Editing a nanobody against a Bacteroidota helix-turn-helix protein

The surface covered by the nanobody was a patch of helices and adjoining loops on a helix-turn-helix domain-containing protein from Bacteroidota, with a mix of hydrophobic, polar and charged side chains. All structures and changes in binding described here came from a prediction model, with nothing measured at the bench.

Target sequence: MKSDRVCIFPKDVQRITGRSERYGRLLLHQIRKHFDKEPHHFITPEEFAEYTGLNIETVKEFLID

Starting nanobody: QVQLVESGGGLVQAGDSLRLSCAASGRTDSINSMGWFRQAPGKERERVASIHVILDSTDYADSVKGRFTISRDNAKRTLYLQMNTLKPEDTAVYYCAARDASKRIYWGQGTQVTVSS

Modelled complex:
Amino acid sequence: MKSDRVCIFPKDVQRITGRSERYGRLLLHQIRKHFDKEPHHFITPEEFAEYTGLNIETVKEFLID
Amino acid sequence: QVQLVESGGGLVQAGDSLRLSCAASGRTDSINSMGWFRQAPGKERERVASIHVILDSTDYADSVKGRFTISRDNAKRTLYLQMNTLKPEDTAVYYCAARDASKRIYWGQGTQVTVSS
Repeated sequence: MKSDRVCIFPKDVQRITGRSERYGRLLLHQIRKHFDKEPHHFITPEEFAEYTGLNIETVKEFLID
Repeated sequence: QVQLVESGGGLVQAGDSLRLSCAASGRTDSINSMGWFRQAPGKERERVASIHVILDSTDYADSVKGRFTISRDNAKRTLYLQMNTLKPEDTAVYYCAARDASKRIYWGQGTQVTVSS
């Protein structure tokens, strides 16, 4: 119902990690491979948190529009 | 699949410094956390320090804050623990640990640190 972010993009990873947007693309690629996803599939905050070992609430704090 | 080998332990005097190393090999690409644990005789294994491989954020047990520093060299796949101002109560077997994205935990064999007064 509310407009919550459902996907993690490279700029979100940059915001979360303090690293480059290029690093964000690399990390999302690795996450897709981990979950056996196709290259065009989006990565959810939950998947990102699971792969990275971060708390899901911490991940969501960095998701802004 | 991941092997961890510690080194750098030994016998030292109170107030001395030691640097522990942990060489990681194998399938390390999904490791998201590494750390040092220790176990003194008759006690439970306890976390000493940890580092998040992606964020590089660190966390320390209260008993070692300000004295111990965890760091890593990503190019060499090596984790370090710099231990300064050592005390007899730091005497323990120190273990390197790593956690992967599947929540598996890998342990090294341990290295003995003994601090005499």

Residues are numbered sequentially along each chain, without an antibody numbering scheme. All edits were in the nanobody's binding loops, CDR1, CDR2 and CDR3. Each candidate was made from and compared with the reference, the best design up to that point, which was initially the starting nanobody.

1. I54L/A101G, in CDR2 and CDR3, had a negative predicted effect. The first edit moved the branch point of a hydrophobic side chain, and the second removed a methyl group. The model could not place either this candidate or the starting nanobody reliably on the target, so there were no contacts to explain the difference.

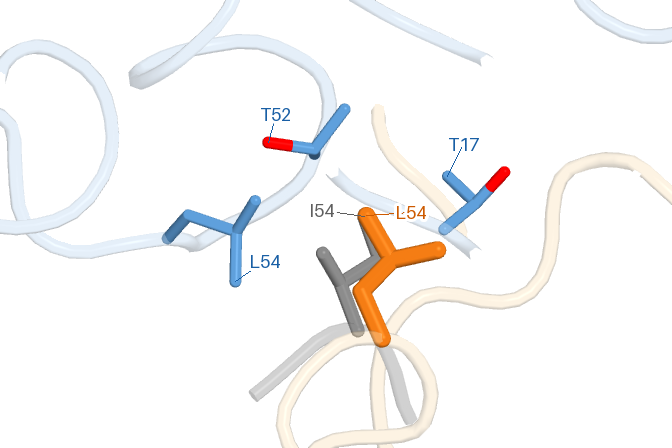
I54L near target T17, T52 and L54, with the old binder laid onto the new pose; in all close-ups the old side chain is gray, the new one orange and the target's residues blue. Dashes in these pictures mark polar contacts in a single prediction; only those that persist from model to model count as bonds in the text.

2. L55F/S102Y made the nanobody less likely to bind, by the model. These edits put aromatic rings into CDR2 and CDR3. Rings can bury a broad surface when they find a matching site, but the pose remained uncertain and no such site could be identified.

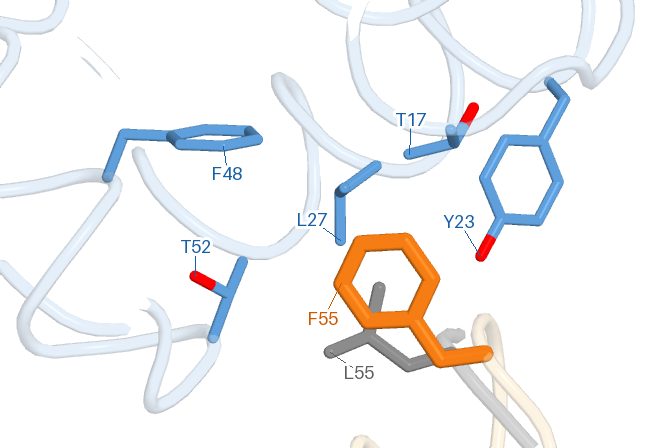
L55F near target T17, Y23, L27, F48 and T52, with the old binder overlaid on the new pose.

3. For D29Y/S30G/L55F, the predicted effect was negative. CDR1 exchanged an acid for a ring and gained a flexible glycine, while CDR2 again received phenylalanine. Without a dependable pose, the three edits could not be judged separately.

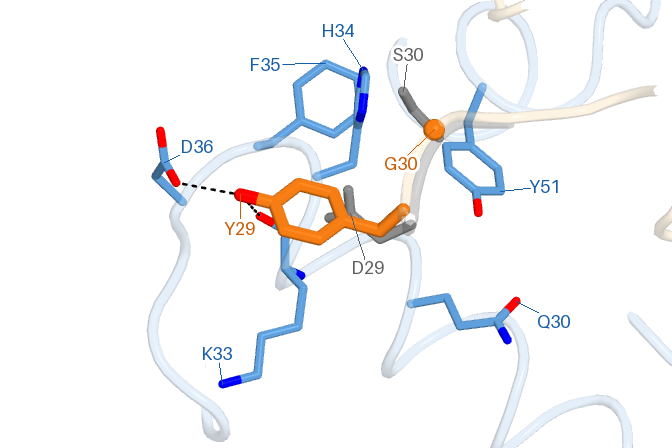
D29Y/S30G near target Q30, K33, H34 and Y51, with the old binder overlaid on the new pose.

4. The candidate carrying N32Q/A101S/S102M was less likely to bind, by the model. It lengthened an amide side chain in CDR1, added a hydroxyl in CDR3 and replaced the neighbouring serine with a long hydrophobic residue. Its position on the target was unresolved, and the starting nanobody remained the reference.

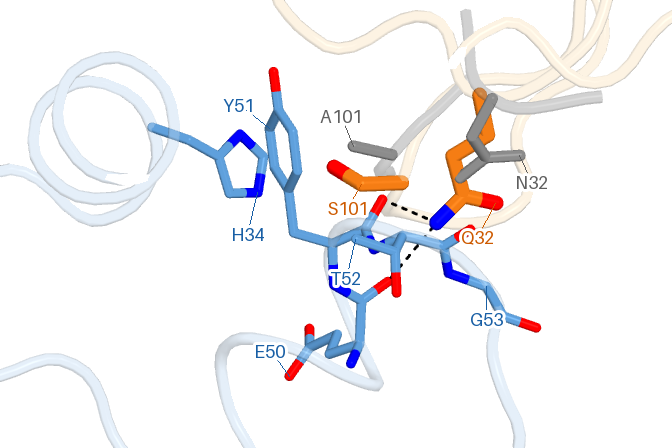
N32Q/A101S with target H34, E50, Y51, T52 and G53.

5. S30R/N32G/I54V had a negative predicted effect. CDR1 gained a positive charge and lost its amide, and the hydrophobic residue in CDR2 became smaller. No trustworthy interface emerged to show which change mattered.

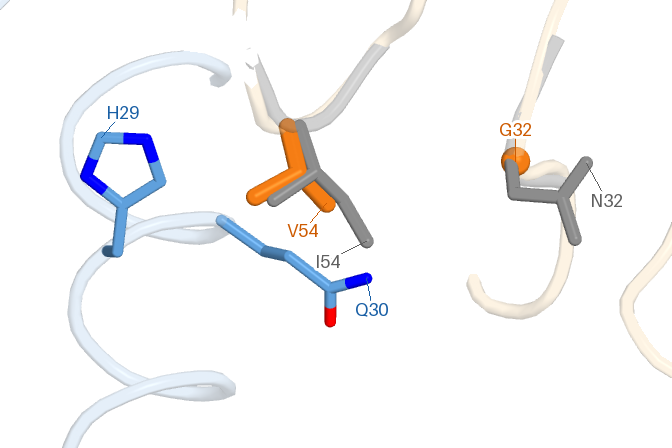
I54V/N32G with target H29 and Q30, the old binder overlaid on the new pose.

6. With D29Y/S30G/N32F, the model judged binding less likely. Placing two aromatic rings and a glycine in CDR1 made that loop considerably less polar, but the nanobody still had no settled position on the target.

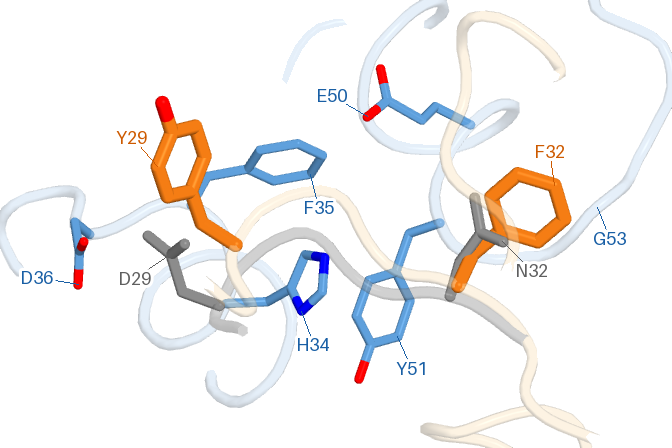
N32F/D29Y near target H34, F35, E50 and Y51, with the old binder overlaid on the new pose.

7. The predicted effect of N32T/R99S/S102N was negative. Threonine replaced the CDR1 amide with a shorter, branched side chain, while CDR3 lost a positive charge and gained an amide. The placement was again too uncertain to offer a structural explanation.

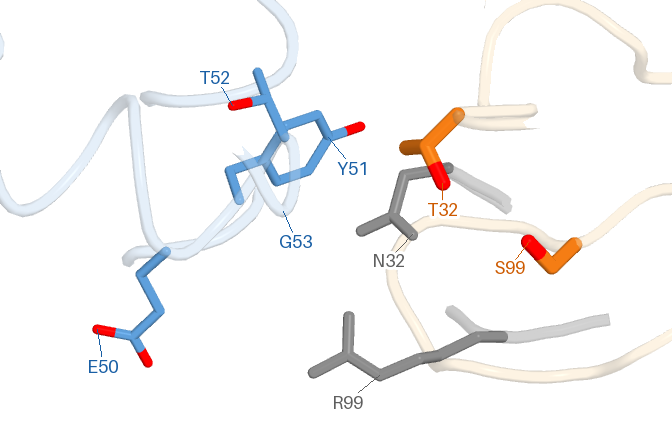
N32T/R99S with target E50, Y51, T52 and G53.

8. D29A/N32H/D56P left the nanobody less likely to bind, by the model. The edits removed an acid from each of CDR1 and CDR2, put an imidazole ring in CDR1 and constrained the CDR2 backbone with proline. No reliable contacts could be assigned, and the reference was unchanged.

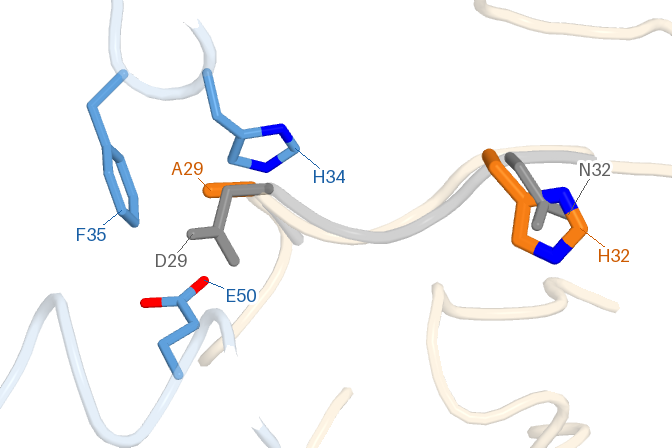
N32H/D29A near target H34, F35 and E50, with the old binder overlaid on the new pose.

9. D29E/I54Y/S102N had a positive predicted effect and became the reference. There was now a pose clear enough to interpret. In CDR2, the nanobody's Y54 rested against the target's helical residues L27 and T52, and in CDR1 the backbone of E29 formed a hydrogen bond with target Y51. N102 in CDR3 only grazed target H34. A tyrosine ring offers a broad face to leucine and to the methyl group of threonine, so it plausibly helped to seat the nanobody, although no candidate tested that edit alone.

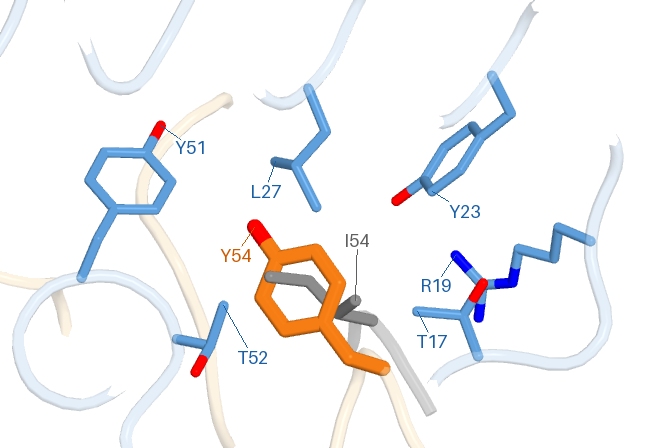
I54Y with target T17, R19, Y23, L27, Y51 and T52.

10. S33T/H52N made the nanobody much more likely to bind, by the model, and both edits were carried forward. Position 33 in CDR1 had no consistent target contact before or after. In CDR2, N52 did what histidine had done, hydrogen bonding to the backbone of target T52 and lying against target L54. The differences appeared elsewhere: the nanobody's N32 reached target G53, and its L55 reached target F62. Meanwhile, target R19 lost a hydrogen bond from the backbone of nanobody V53 and a salt bridge with nanobody D56. The smaller amide may have let the loops settle against the target's G53–L54 loop, but an indirect contribution from T33 was also possible.

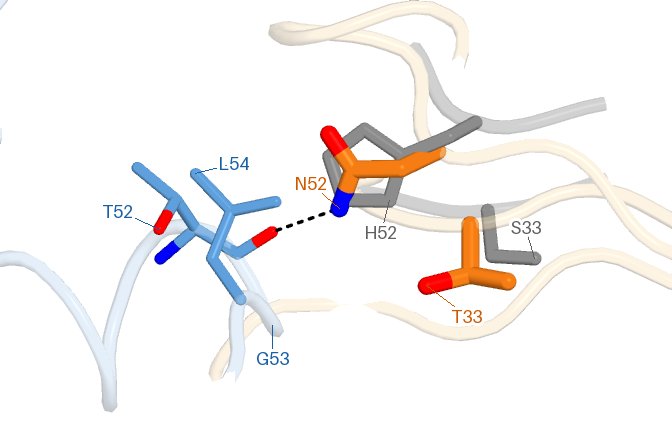
H52N/S33T with target T52, G53 and L54.

11. For Y54I/A101P/N102Y, the predicted effect was strongly negative. The nanobody's Y54 had touched target T17, L27 and T52; isoleucine kept only T52 among these, while its backbone and that of V53 formed hydrogen bonds to target R19. In CDR3, P101 retained alanine's contact with target Y51, and both P101 and Y102 leaned on target H34. However, nanobody N32, N52 and L55 lost their packing against target G53, L54 and F62, respectively. The new contacts apparently did not compensate for this loss of fit, and the edits were discarded.

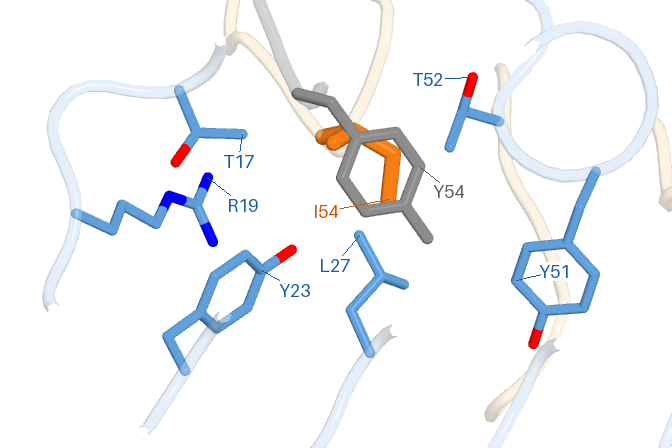
Y54I with target T17, R19, Y23, L27, Y51 and T52.

12. The candidate with N52S/L55F, both in CDR2, was far less likely to bind, by the model. In the reference, N52 had bonded to the backbone of target T52, and L55 had nestled among the target's hydrophobic I16, L54 and F62. After the edits, the model could no longer position the nanobody with confidence. Serine may have been too short to make the hydrogen bond, or phenylalanine too bulky for its site, and the result could not distinguish these possibilities.

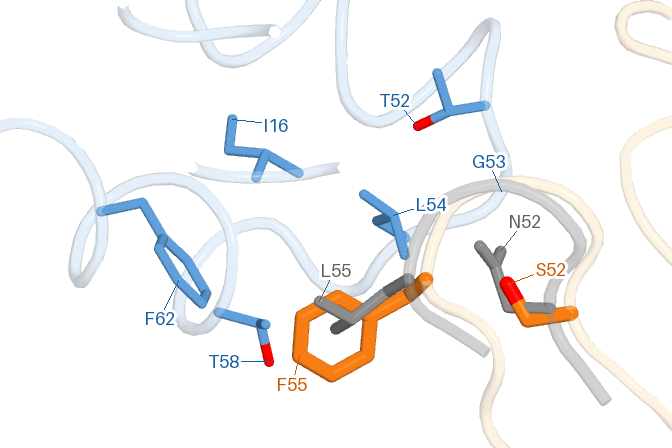
L55F/N52S with target I16, T52, G53, L54 and F62.

13. N32S/A101S had a large negative predicted effect. The nanobody's N32 had hydrogen bonded to the backbone of target Y51 and fitted against target T52 and G53, whereas S32 kept only the T52 contact. At nanobody position 101, serine touched target Y51 as alanine had. The visible losses pointed to position 32, where asparagine seemed to have the right reach for the target's backbone, though a hydroxyl at 101 could also have carried a cost. The reference stayed as it was.

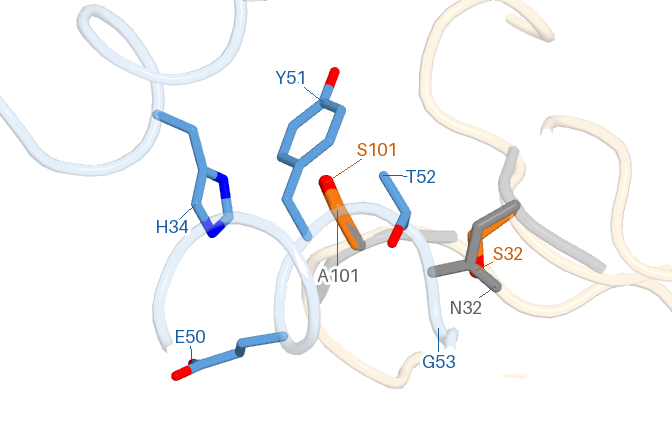
N32S/A101S with target H34, E50, Y51, T52 and G53.

14. With S30G/L55I/R99K, the model rated binding as more likely, and this candidate became the reference. The nanobody's S30 had only brushed target Y51, but G30 formed a hydrogen bond to it through its own backbone. Nanobody E29 also gained contact with target Q30, and the V53 backbone regained its bond to target R19. I55 kept target I16 and L54 while giving up F62, and neither residue at CDR3 position 99 had a persistent contact. Glycine may have allowed CDR1 to approach more closely. It had not been enough in candidates 3 and 6, where it came with other edits on the starting nanobody.

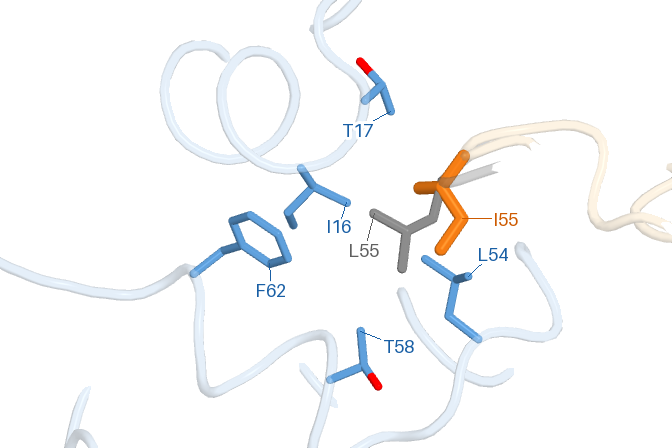
L55I with target I16, T17, L54, T58 and F62.

15. The predicted effect of G30D/I55L was negative, and the reference was retained. The nanobody's D30 touched and hydrogen bonded to target Y51, replacing glycine's backbone bond, while E29 lost contact with target Q30. Leucine at nanobody position 55 kept target I16 and L54 and recovered F62. That added hydrophobic contact was not enough, perhaps because a side chain at position 30 held CDR1 in a less favorable arrangement.

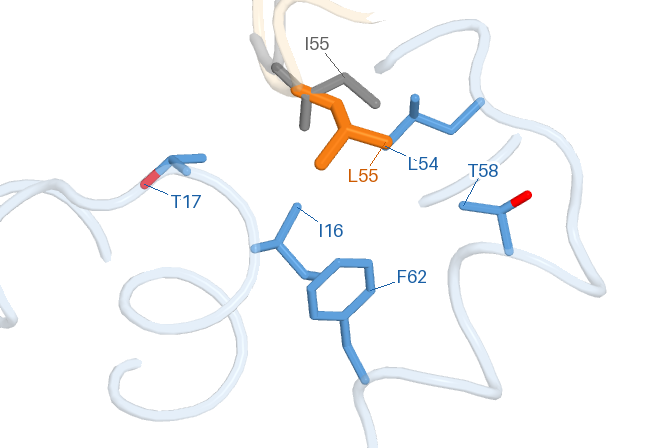
I55L with target I16, T17, L54, T58 and F62.

16. G30N/Y54I/N102S made binding much less likely, by the model, and was not kept. Like aspartate, nanobody N30 touched and hydrogen bonded to target Y51, and E29 again lost target Q30. Isoleucine at nanobody position 54 kept target T52 and made a backbone bond to R19, but did not reach L27. Nanobody I55 gained target T17, N32 lost target G53, and position 102 still only skimmed target H34. The repeated loss of the L27 and G53 contacts, seen also in candidate 11, suggested that tyrosine helped to set the pose, although Y54I had other edits with it both times.

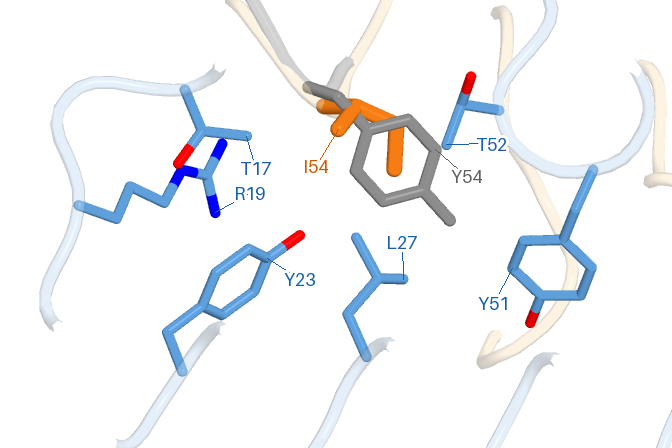
Y54I with target T17, R19, Y23, L27, Y51 and T52.

The best design overall was candidate 14, carrying D29E/S30G/S33T/H52N/I54Y/L55I/R99K/S102N. It had a confidently modelled interface and was far more likely to bind than the starting nanobody, by the model.

Final nanobody: QVQLVESGGGLVQAGDSLRLSCAASGRTEGINTMGWFRQAPGKERERVASINVYIDSTDYADSVKGRFTISRDNAKRTLYLQMNTLKPEDTAVYYCAAKDANKRIYWGQGTQVTVSS

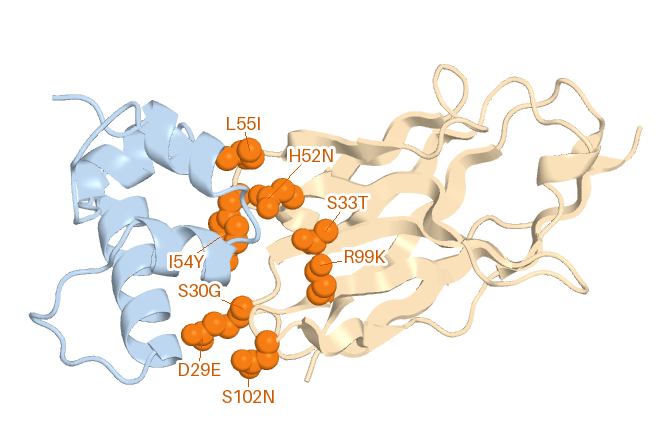
The whole final complex, with the target pale blue, the binder pale orange and the side chains that differ from the start shown as orange spheres.

The predictions favored a binder that fitted closely along the target's Y51–L54 stretch, where a helix runs into a loop. Asparagines at nanobody positions 32 and 52 suited this site, offering compact amides to the backbones of target Y51 and T52. Beside them, the favored design had an aromatic tyrosine at 54 against target L27 and T52, and a branched aliphatic residue at 55 against target I16 and L54. Glycine at nanobody position 30 and alanine at 101 met target Y51, while E29 reached target Q30.

The predictions argued against serine at nanobody position 32 or 52, isoleucine at 54, phenylalanine at 55, and aspartate or asparagine at 30, although each was tested only alongside other edits. Extra contact with target H34 did not rescue a candidate, and contact with target F62 was dispensable. Bonds to target R19 appeared in both favored and disfavored candidates, and the final design tolerated the like charge of its framework R72 nearby. The predictions gave little reason to pursue these contacts at the expense of the fit along target Y51–L54.